Mutations in a minibinder against a Brevundimonas cold-shock domain protein

The target was a cold-shock domain (CSD) protein from Brevundimonas, and the sequence used may be a single domain of it.

Target sequence: MGTIKFVDPKGRFAMISRDDKLPKVFVHLSAAQDAGLEGLVKGHRLSFRLRHQPDGRTQATDISAI

Starting minibinder, 92 residues: SIERITKEEFLEILNKYKNEIIEKKIDDDADMISINISKKLKDKIIEKVKELGKKFYILVIPDPKYYSPDMPIYDVYVPFDDDYNPNFKKIN

Folding the sequences together gives this model.
């Protein structure tokens, strides 16, 4: 669970502030589109799963609006 | 260990190059500075942070609106929150 805190001015990605206070999570526009969302909006709340990449990056997946 | 550059120190560097920055946006709520700059200026800014003996984290994305094969333009995002984020590249 988290809140969109930063949105790329061009709408390509956002950063989610987590309720558990762990580091913010990156979310790509494509993950929002896959969930049927129209876009990434600052202040919106999302549920999501974390996907850990081999290079150490972590992204939000399986996004749902709350 | 290498200290992280402060927002104030970074803004001082940006002020030295203010006439070369296409756009700058400061999001105080998210503690993020976003700048739209040439590759040459990006490399100069990175060099200046290293000259101070500091580190910072950046995300660099090509800017399709101002693309030129001879002068590439980038959107550069620099966070200043206390959180480490693995999606940003560590410099220094």
């Amino acid at each position: 669970m988290g809140t969109i805190k930063f949105v790329d001015p061009k709408g390509r990605f956002a950063m989610i502030s987590r309720d558990d206070k762990l580091p913010k999570v990156f979310v790509h526009l494509s993950a929002a589109q896959d969930a049927g969302l129209e876009g990434l909006v600052k202040g919106h709340r999302l549920s999501f799963r974390l996907r850990h990449q081999p290079d150490g990056r972590t992204q939000a997946t399986d996004i749902s609006a709350i | 260990s290498i200290e992280r550059i402060t927002k104030e120190e970074f803004l001082e560097i940006l002020n030295k190059y203010k006439n070369e920055i296409i756009e700058k946006k400061i999001d105080d709520d998210a503690d993020m500075i976003s700048i739209n700059i040439s590759k040459k200026l990006k490399d100069k800014i990175i060099e200046k942070v290293k000259e101070l003996g500091k580190k910072f984290y950046i995300l660099v994305i090509p800017d399709p609106k101002y693309y030129s094969p001879d002068m590439p333009i980038y959107d550069v995002y620099v966070p200043f929150d206390d959180d480490y984020n693995p999606n940003f590249k560590k410099i220094n």

The site on the target lay across strands bearing Phe6, Phe13, Met15 and Phe26. Around this hydrophobic surface stood two loop prolines, Pro9 and Pro23, and a largely basic rim that included Lys5, Lys10, Arg12, Lys24, Lys42 and Arg57. All structures and outcomes here were computed rather than measured, and real binding may differ. Each mutant was made from the best design so far, the incumbent, and compared with it.

1. Met32Phe was predicted to bind more weakly than the starting design. Met32, in the binder's second strand, had rested against target Phe6. With phenylalanine there, the binder could not be placed reliably on the target, so its new contacts were unknown. A rigid ring may have fitted poorly where a flexible chain could adapt to Phe6.

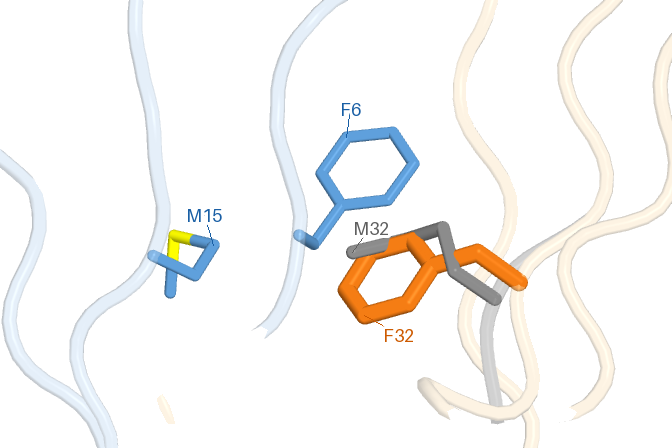
Binder Met32Phe is shown beside target Phe6 and Met15, with the old side chain gray, the new one orange and target residues blue. Only one of the repeated predictions is pictured each time, with dashes for its possible hydrogen bonds; a bond that most other predictions lack is treated as absent in the text.

2. Asp29Asn/Ile61Val was expected to reduce affinity. Binder loop residue Asp29 had formed salt bridges with target Lys5 and Lys42; the neutral amide offered only a hydrogen bond to the first and packing against the second. In the binder's third strand, Ile61 had lain against target Arg12 and Phe13, whereas the shorter valine only grazed Arg12. Either loss could have been responsible.

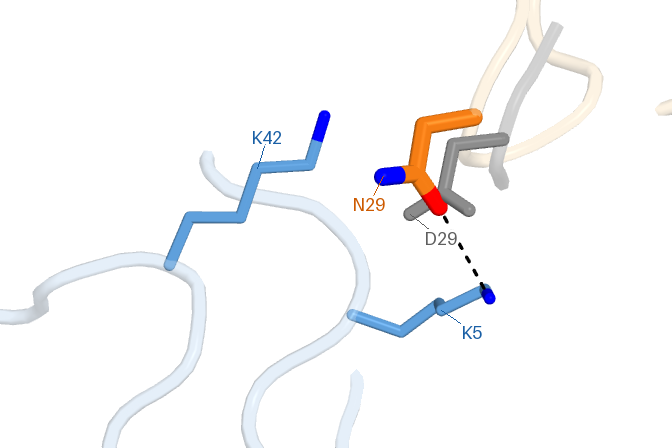
Binder Asp29Asn appears with target Lys5 and Lys42.

3. With Asp75Glu, the modelled interface deteriorated sharply. Asp75, in the binder's fourth strand, had packed against target Lys10 and formed salt bridges with both Lys10 and Arg12. Glutamate kept the charge but yielded no dependable binding geometry, suggesting that even one extra methylene was hard to accommodate beside this target loop.

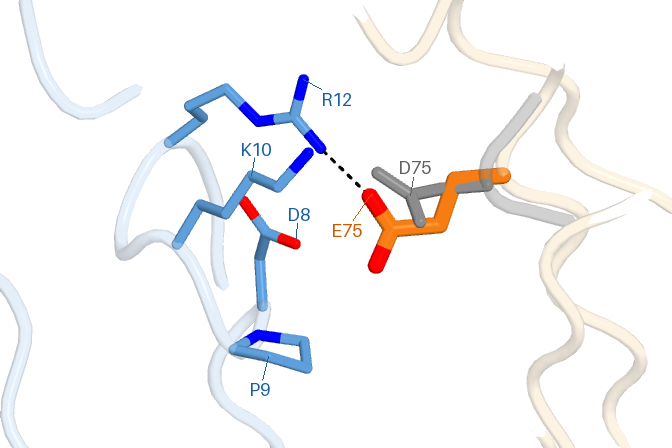
Target Asp8, Pro9, Lys10 and Arg12 are drawn near binder Asp75Glu.

4. Ala30Leu/Tyr84Phe was predicted to destabilize the complex. Ala30, in a binder loop, had nestled against target Lys5 and Phe6, while Tyr84, in the binder's third helix, only brushed target Pro23. The mutant's position on the target was uncertain. Crowding by leucine was plausible, but could not be separated from removal of the tyrosine hydroxyl.

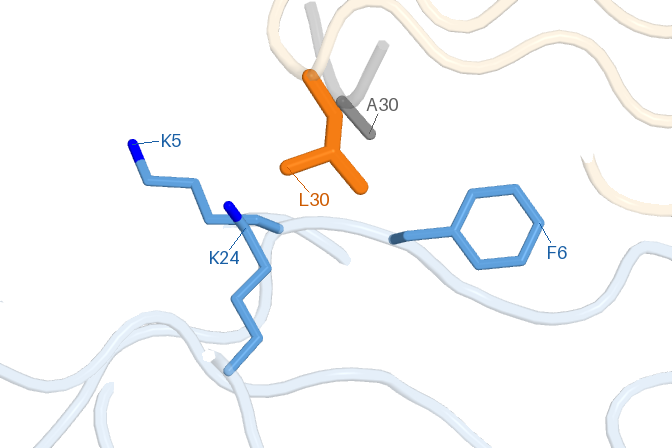
Binder Ala30Leu is seen with target Lys5, Phe6 and Lys24.

5. Asp75Asn was predicted to be harmless but no better, and was not kept. The binder's salt bridges from this position to target Lys10 and Arg12 gave way to a hydrogen bond with Arg12, and Lys10 paired with binder Glu23 instead of Asp63. Since a similarly sized amide was tolerated and a longer acid was not, size seemed to matter more than charge here.

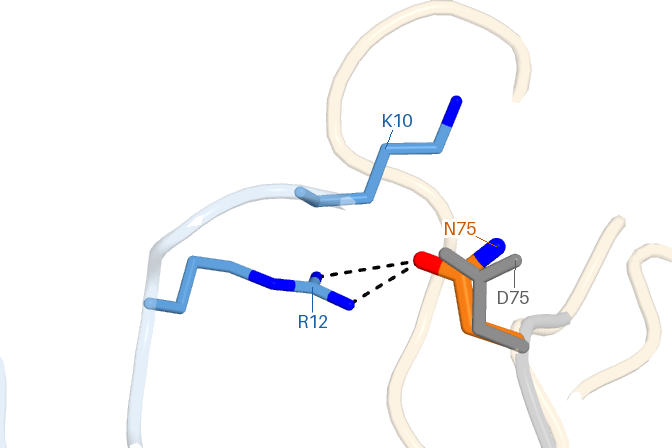
Binder Asp75Asn is shown with target Lys10 and Arg12.

6. Asp27Pro/Asn87Ile was expected to reduce affinity greatly. In the binder's first strand, Asp27 had touched target Phe6 and paired with Lys42. In its third helix, Asn87 had packed against target Phe26 and Arg57 and hydrogen-bonded to the Thr58 backbone. No trustworthy arrangement emerged for the mutant. Proline can distort a strand and isoleucine has no side-chain hydrogen-bonding group, so both were suspects.

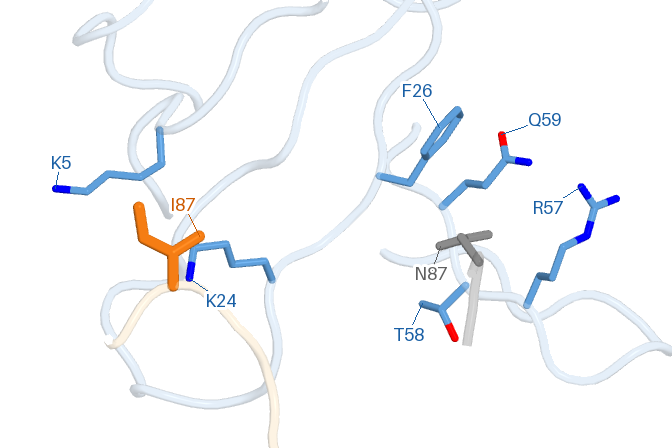
Binder Asn87Ile, laid onto the earlier design's pose, appears with target residues including Phe26, Arg57 and Thr58.

7. Asp75Tyr was predicted to be very harmful. A bulky ring replaced the small binder acid that had bridged target Lys10 and Arg12, and the complex could no longer be modelled with confidence. Together with the glutamate and asparagine results, this pointed to a need for a short polar side chain.

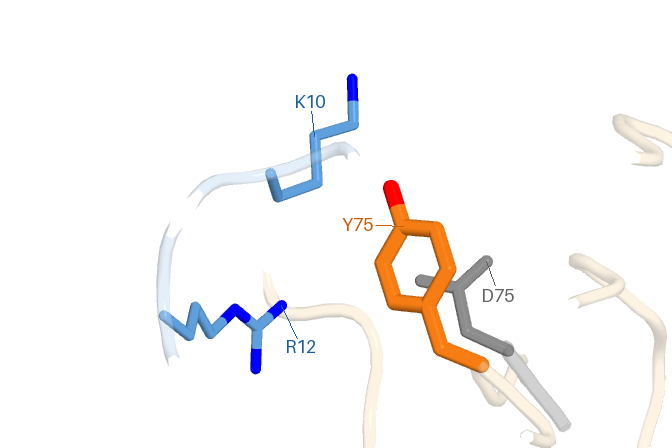
Target Lys10 and Arg12 accompany binder Asp75Tyr.

8. The Asp27Gln/Ile61Thr mutant was predicted to bind more weakly. Binder Gln27 still touched target Phe6 but lacked the salt bridge to Lys42. Binder Thr61 hydrogen-bonded to target Arg12, giving up isoleucine's packing against Arg12 and Phe13. The bridge from binder Asp29 to target Lys5 also disappeared. The new hydrogen bond apparently did not repay these losses, though neither mutation was tested alone.

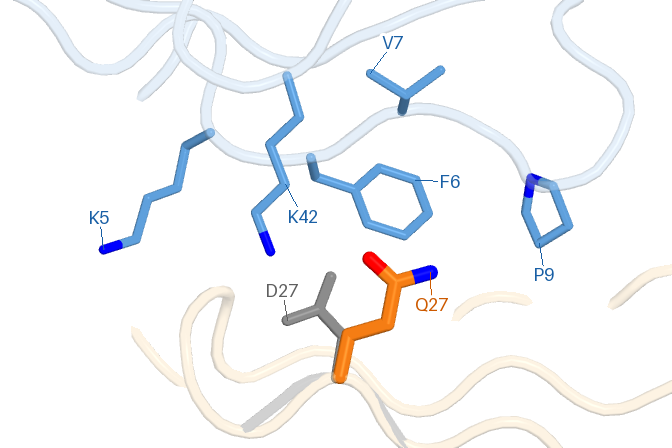
Binder Asp27Gln is drawn among target residues including Lys5, Phe6 and Lys42.

9. The modelled interface deteriorated with Ala30Ile. The binder's alanine had fitted against target Lys5 and Phe6, whereas isoleucine left the binding geometry unresolved. This single mutation supported the suspicion raised by the leucine in mutant 4: the loop probably lay too close to the target to take a large branched side chain.

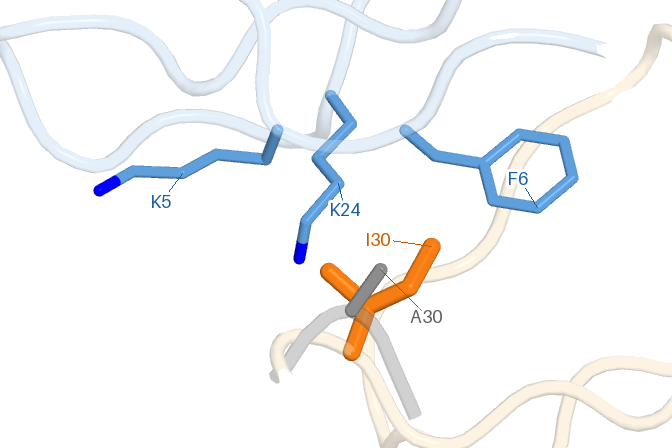
Binder Ala30Ile appears beside target Lys5, Phe6 and Lys24.

10. Asp29Ala/Asp83His was predicted to destabilize the complex, leaving the starting design as the incumbent. Binder Ala29 lost the salt bridges to target Lys5 and Lys42, scarcely reaching the latter, and neighboring Ala30 lost contact with Lys5. In the binder's third helix, His83 kept aspartate's packing against target Pro23 but not its salt bridge to Lys24. Weaker charge pairing with the basic rim was a likely cause, with each mutation's share unknown.

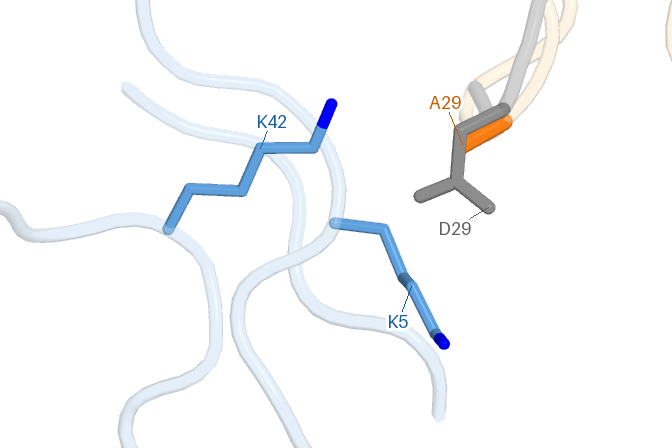
Binder Asp29Ala is shown with target Lys5 and Lys42.

11. Glu47Ser was expected to enhance affinity, and this mutant became the incumbent. Position 47, in the binder's second helix, had no persistent contact with the target before or after. Elsewhere, binder Asp82 gained packing against target Pro23 and a hydrogen bond to the Lys24 backbone. Any effect was presumably indirect, and the contacts did not explain how it arose.

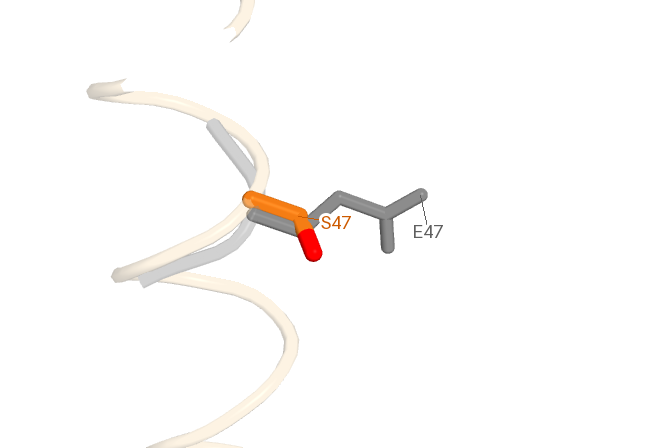
Binder Glu47Ser is shown with no target residue near enough to draw.

12. With Asp83Ser/Lys90Glu, the modelled interface improved, and both mutations were carried forward with Ser47. In the incumbent, binder Asp83 had no longer engaged the target consistently. Ser83 made a backbone-to-backbone hydrogen bond and a further hydrogen bond with target Lys24. Position 90, in the binder's fifth strand, made no lasting contact in either form. Binder Tyr84 now settled against target Met15 and Lys24, and binder Ser34 against target Pro9, while binder Asp82 lost its recent contacts and Asn85 its bond to the Lys24 backbone. The small serine may have let the third helix reseat, although a contribution from Glu90 could not be excluded.

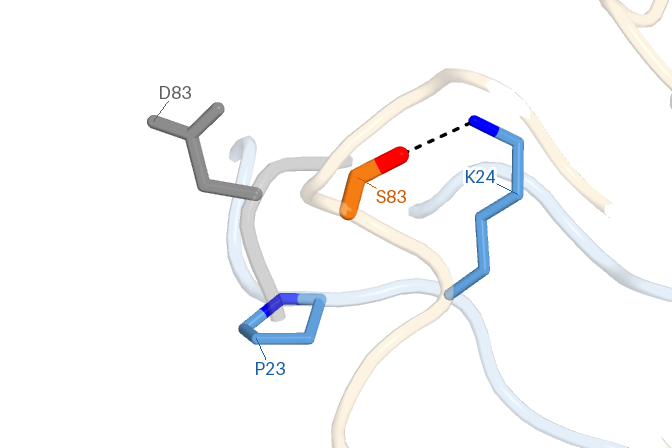
Binder Asp83Ser appears with target Pro23 and Lys24, the old binder laid onto the new pose.

13. Glu3Lys/Lys25Tyr was predicted to bind more tightly and became the incumbent. Binder position 3, in a loop, had no stable target contact either way. In the binder's first strand, Tyr25 lay against target Pro9, as lysine had. Aromatic rings pack well on proline, and removing a positive charge near a basic surface might also have helped, but the unchanged contacts did not establish which mutation mattered.

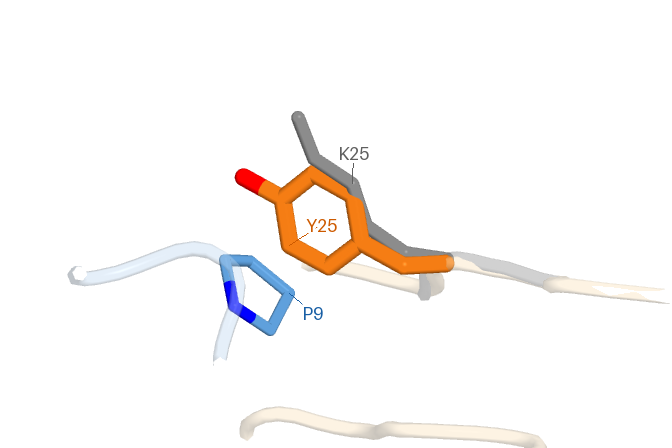
Binder Lys25Tyr is drawn beside target Pro9.

14. Ser83Asp/Asn87Gln was predicted to destabilize the complex severely. Binder Asp83 touched target Pro23 and made a salt bridge to Lys24 and a hydrogen bond to its backbone, but lacked serine's backbone-to-backbone bond. In the incumbent, binder Asn87 had touched target Met15 and bonded to the backbones of both Lys24 and Thr58; the longer glutamine kept only the Thr58 bond and lay against Phe26 and Arg57. Binder Tyr84 and Pro86 lost their packing, although Asn85 and Asp29 gained contacts. The pair seemed to undo the helix's improved seating, despite the added salt bridge.

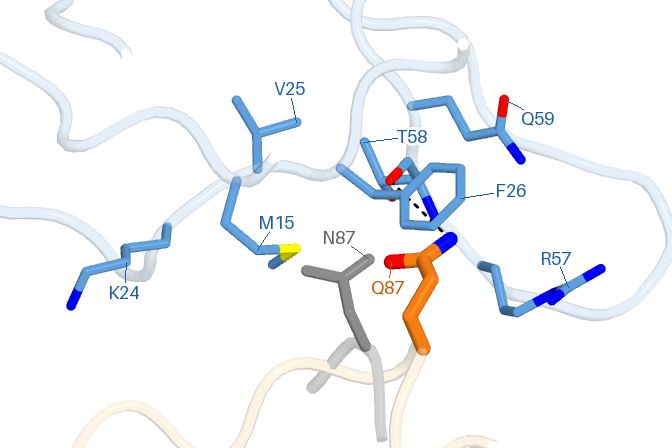
Binder Asn87Gln is seen with target residues including Met15, Lys24, Phe26, Arg57 and Thr58.

15. Tyr84Gln was expected to reduce affinity substantially. The binder's tyrosine had packed against target Met15 and Lys24, whereas glutamine merely skimmed Pro23. Binder Ser83 also lost its hydrogen bonds to Lys24, and binder Pro86 its contact with Pro23, though binder Asp29 gained packing against target Lys42. The ring, marginal at the starting interface, now appeared to hold the third helix in place.

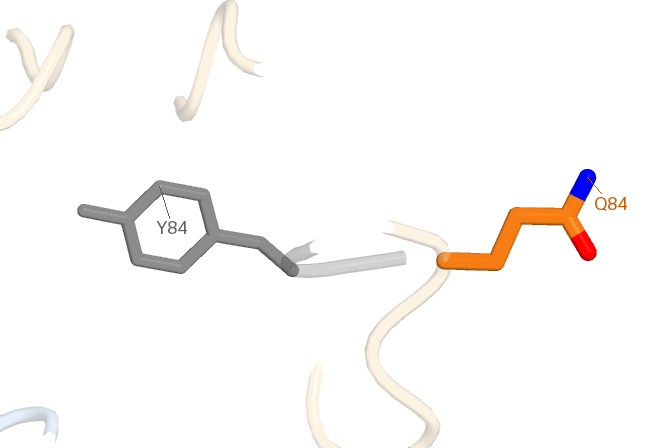
Binder Tyr84Gln is shown with the old binder laid onto the new pose and no target residue close enough to draw.

16. Asp27Glu/Asn87Tyr was predicted to bind far more weakly. Binder Glu27 retained the salt bridge to target Lys42 but left Phe6. Binder Tyr87 lay against target Phe26 and Arg57, without asparagine's Met15 contact or its bonds to the target backbone. Binder Asp29 lost its bridge to target Lys5, and binder Ala30 its packing against Lys5 and Phe6. New contacts from binder Ser83 and Asn85 apparently did not compensate. Either larger side chain could have disturbed the fit.

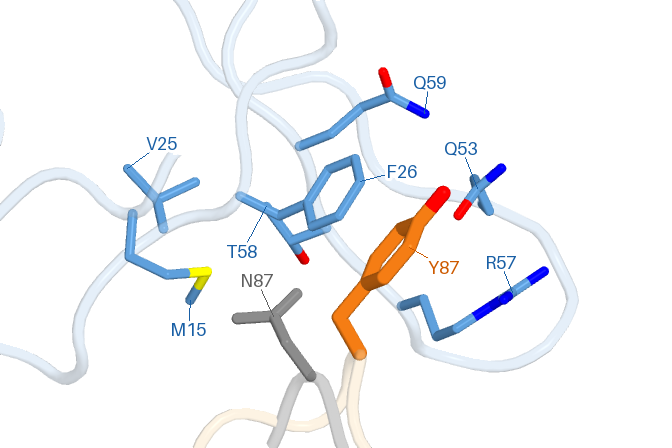
Binder Asn87Tyr appears with target residues including Met15, Phe26, Arg57 and Thr58.

The best design was mutant 13, carrying Glu3Lys/Lys25Tyr/Glu47Ser/Asp83Ser/Lys90Glu. It was predicted to bind far more tightly than the starting design, and its interface was modelled with confidence.

Final sequence: SIKRITKEEFLEILNKYKNEIIEKYIDDDADMISINISKKLKDKIISKVKELGKKFYILVIPDPKYYSPDMPIYDVYVPFDDSYNPNFKEIN

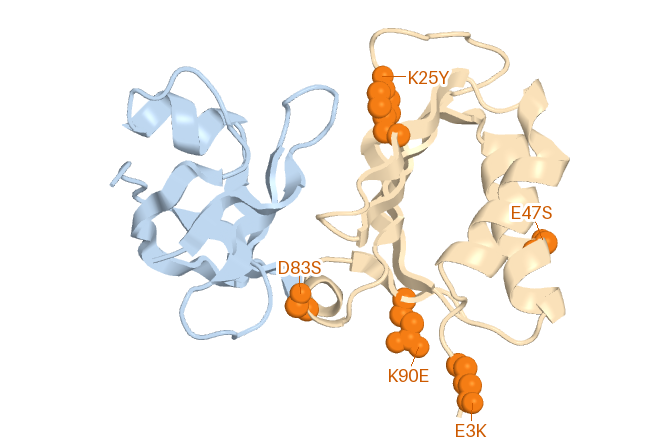
The whole final complex is shown with the target pale blue, the binder pale orange and side chains that differ from the start as orange spheres.

The predictions favored a binder that covered the target's hydrophobic strands and met its basic rim with short acids. Binder Ala30, Met32 and Tyr77 covered target Phe6; binder Leu59, Ile61 and Tyr77 covered Phe13; and binder Tyr84, Asn87 and Phe88 covered Met15. Binder Asp27 and Asp29 paired with target Lys42, Asp29 also with Lys5, Asp63 and Asp75 with Lys10, Asp75 also with Arg12, and Asp81 with Lys24. Several of these positions were never varied.

Single mutations supported a small residue at binder position 30, flexible methionine at 32, aspartate or asparagine at 75, tyrosine at 84 and, for unclear reasons, serine at 47. Paired mutations more tentatively favored tyrosine at 25, aspartates at 27 and 29, isoleucine at 61, and serine at 83 and asparagine at 87 for hydrogen bonds to the target backbone. The predictions argued against adding bulk at 30, 32, 75 or 87, against removing the acids facing target Lys5 and Lys42, and against assuming that a matching charge would make up for a poorer fit.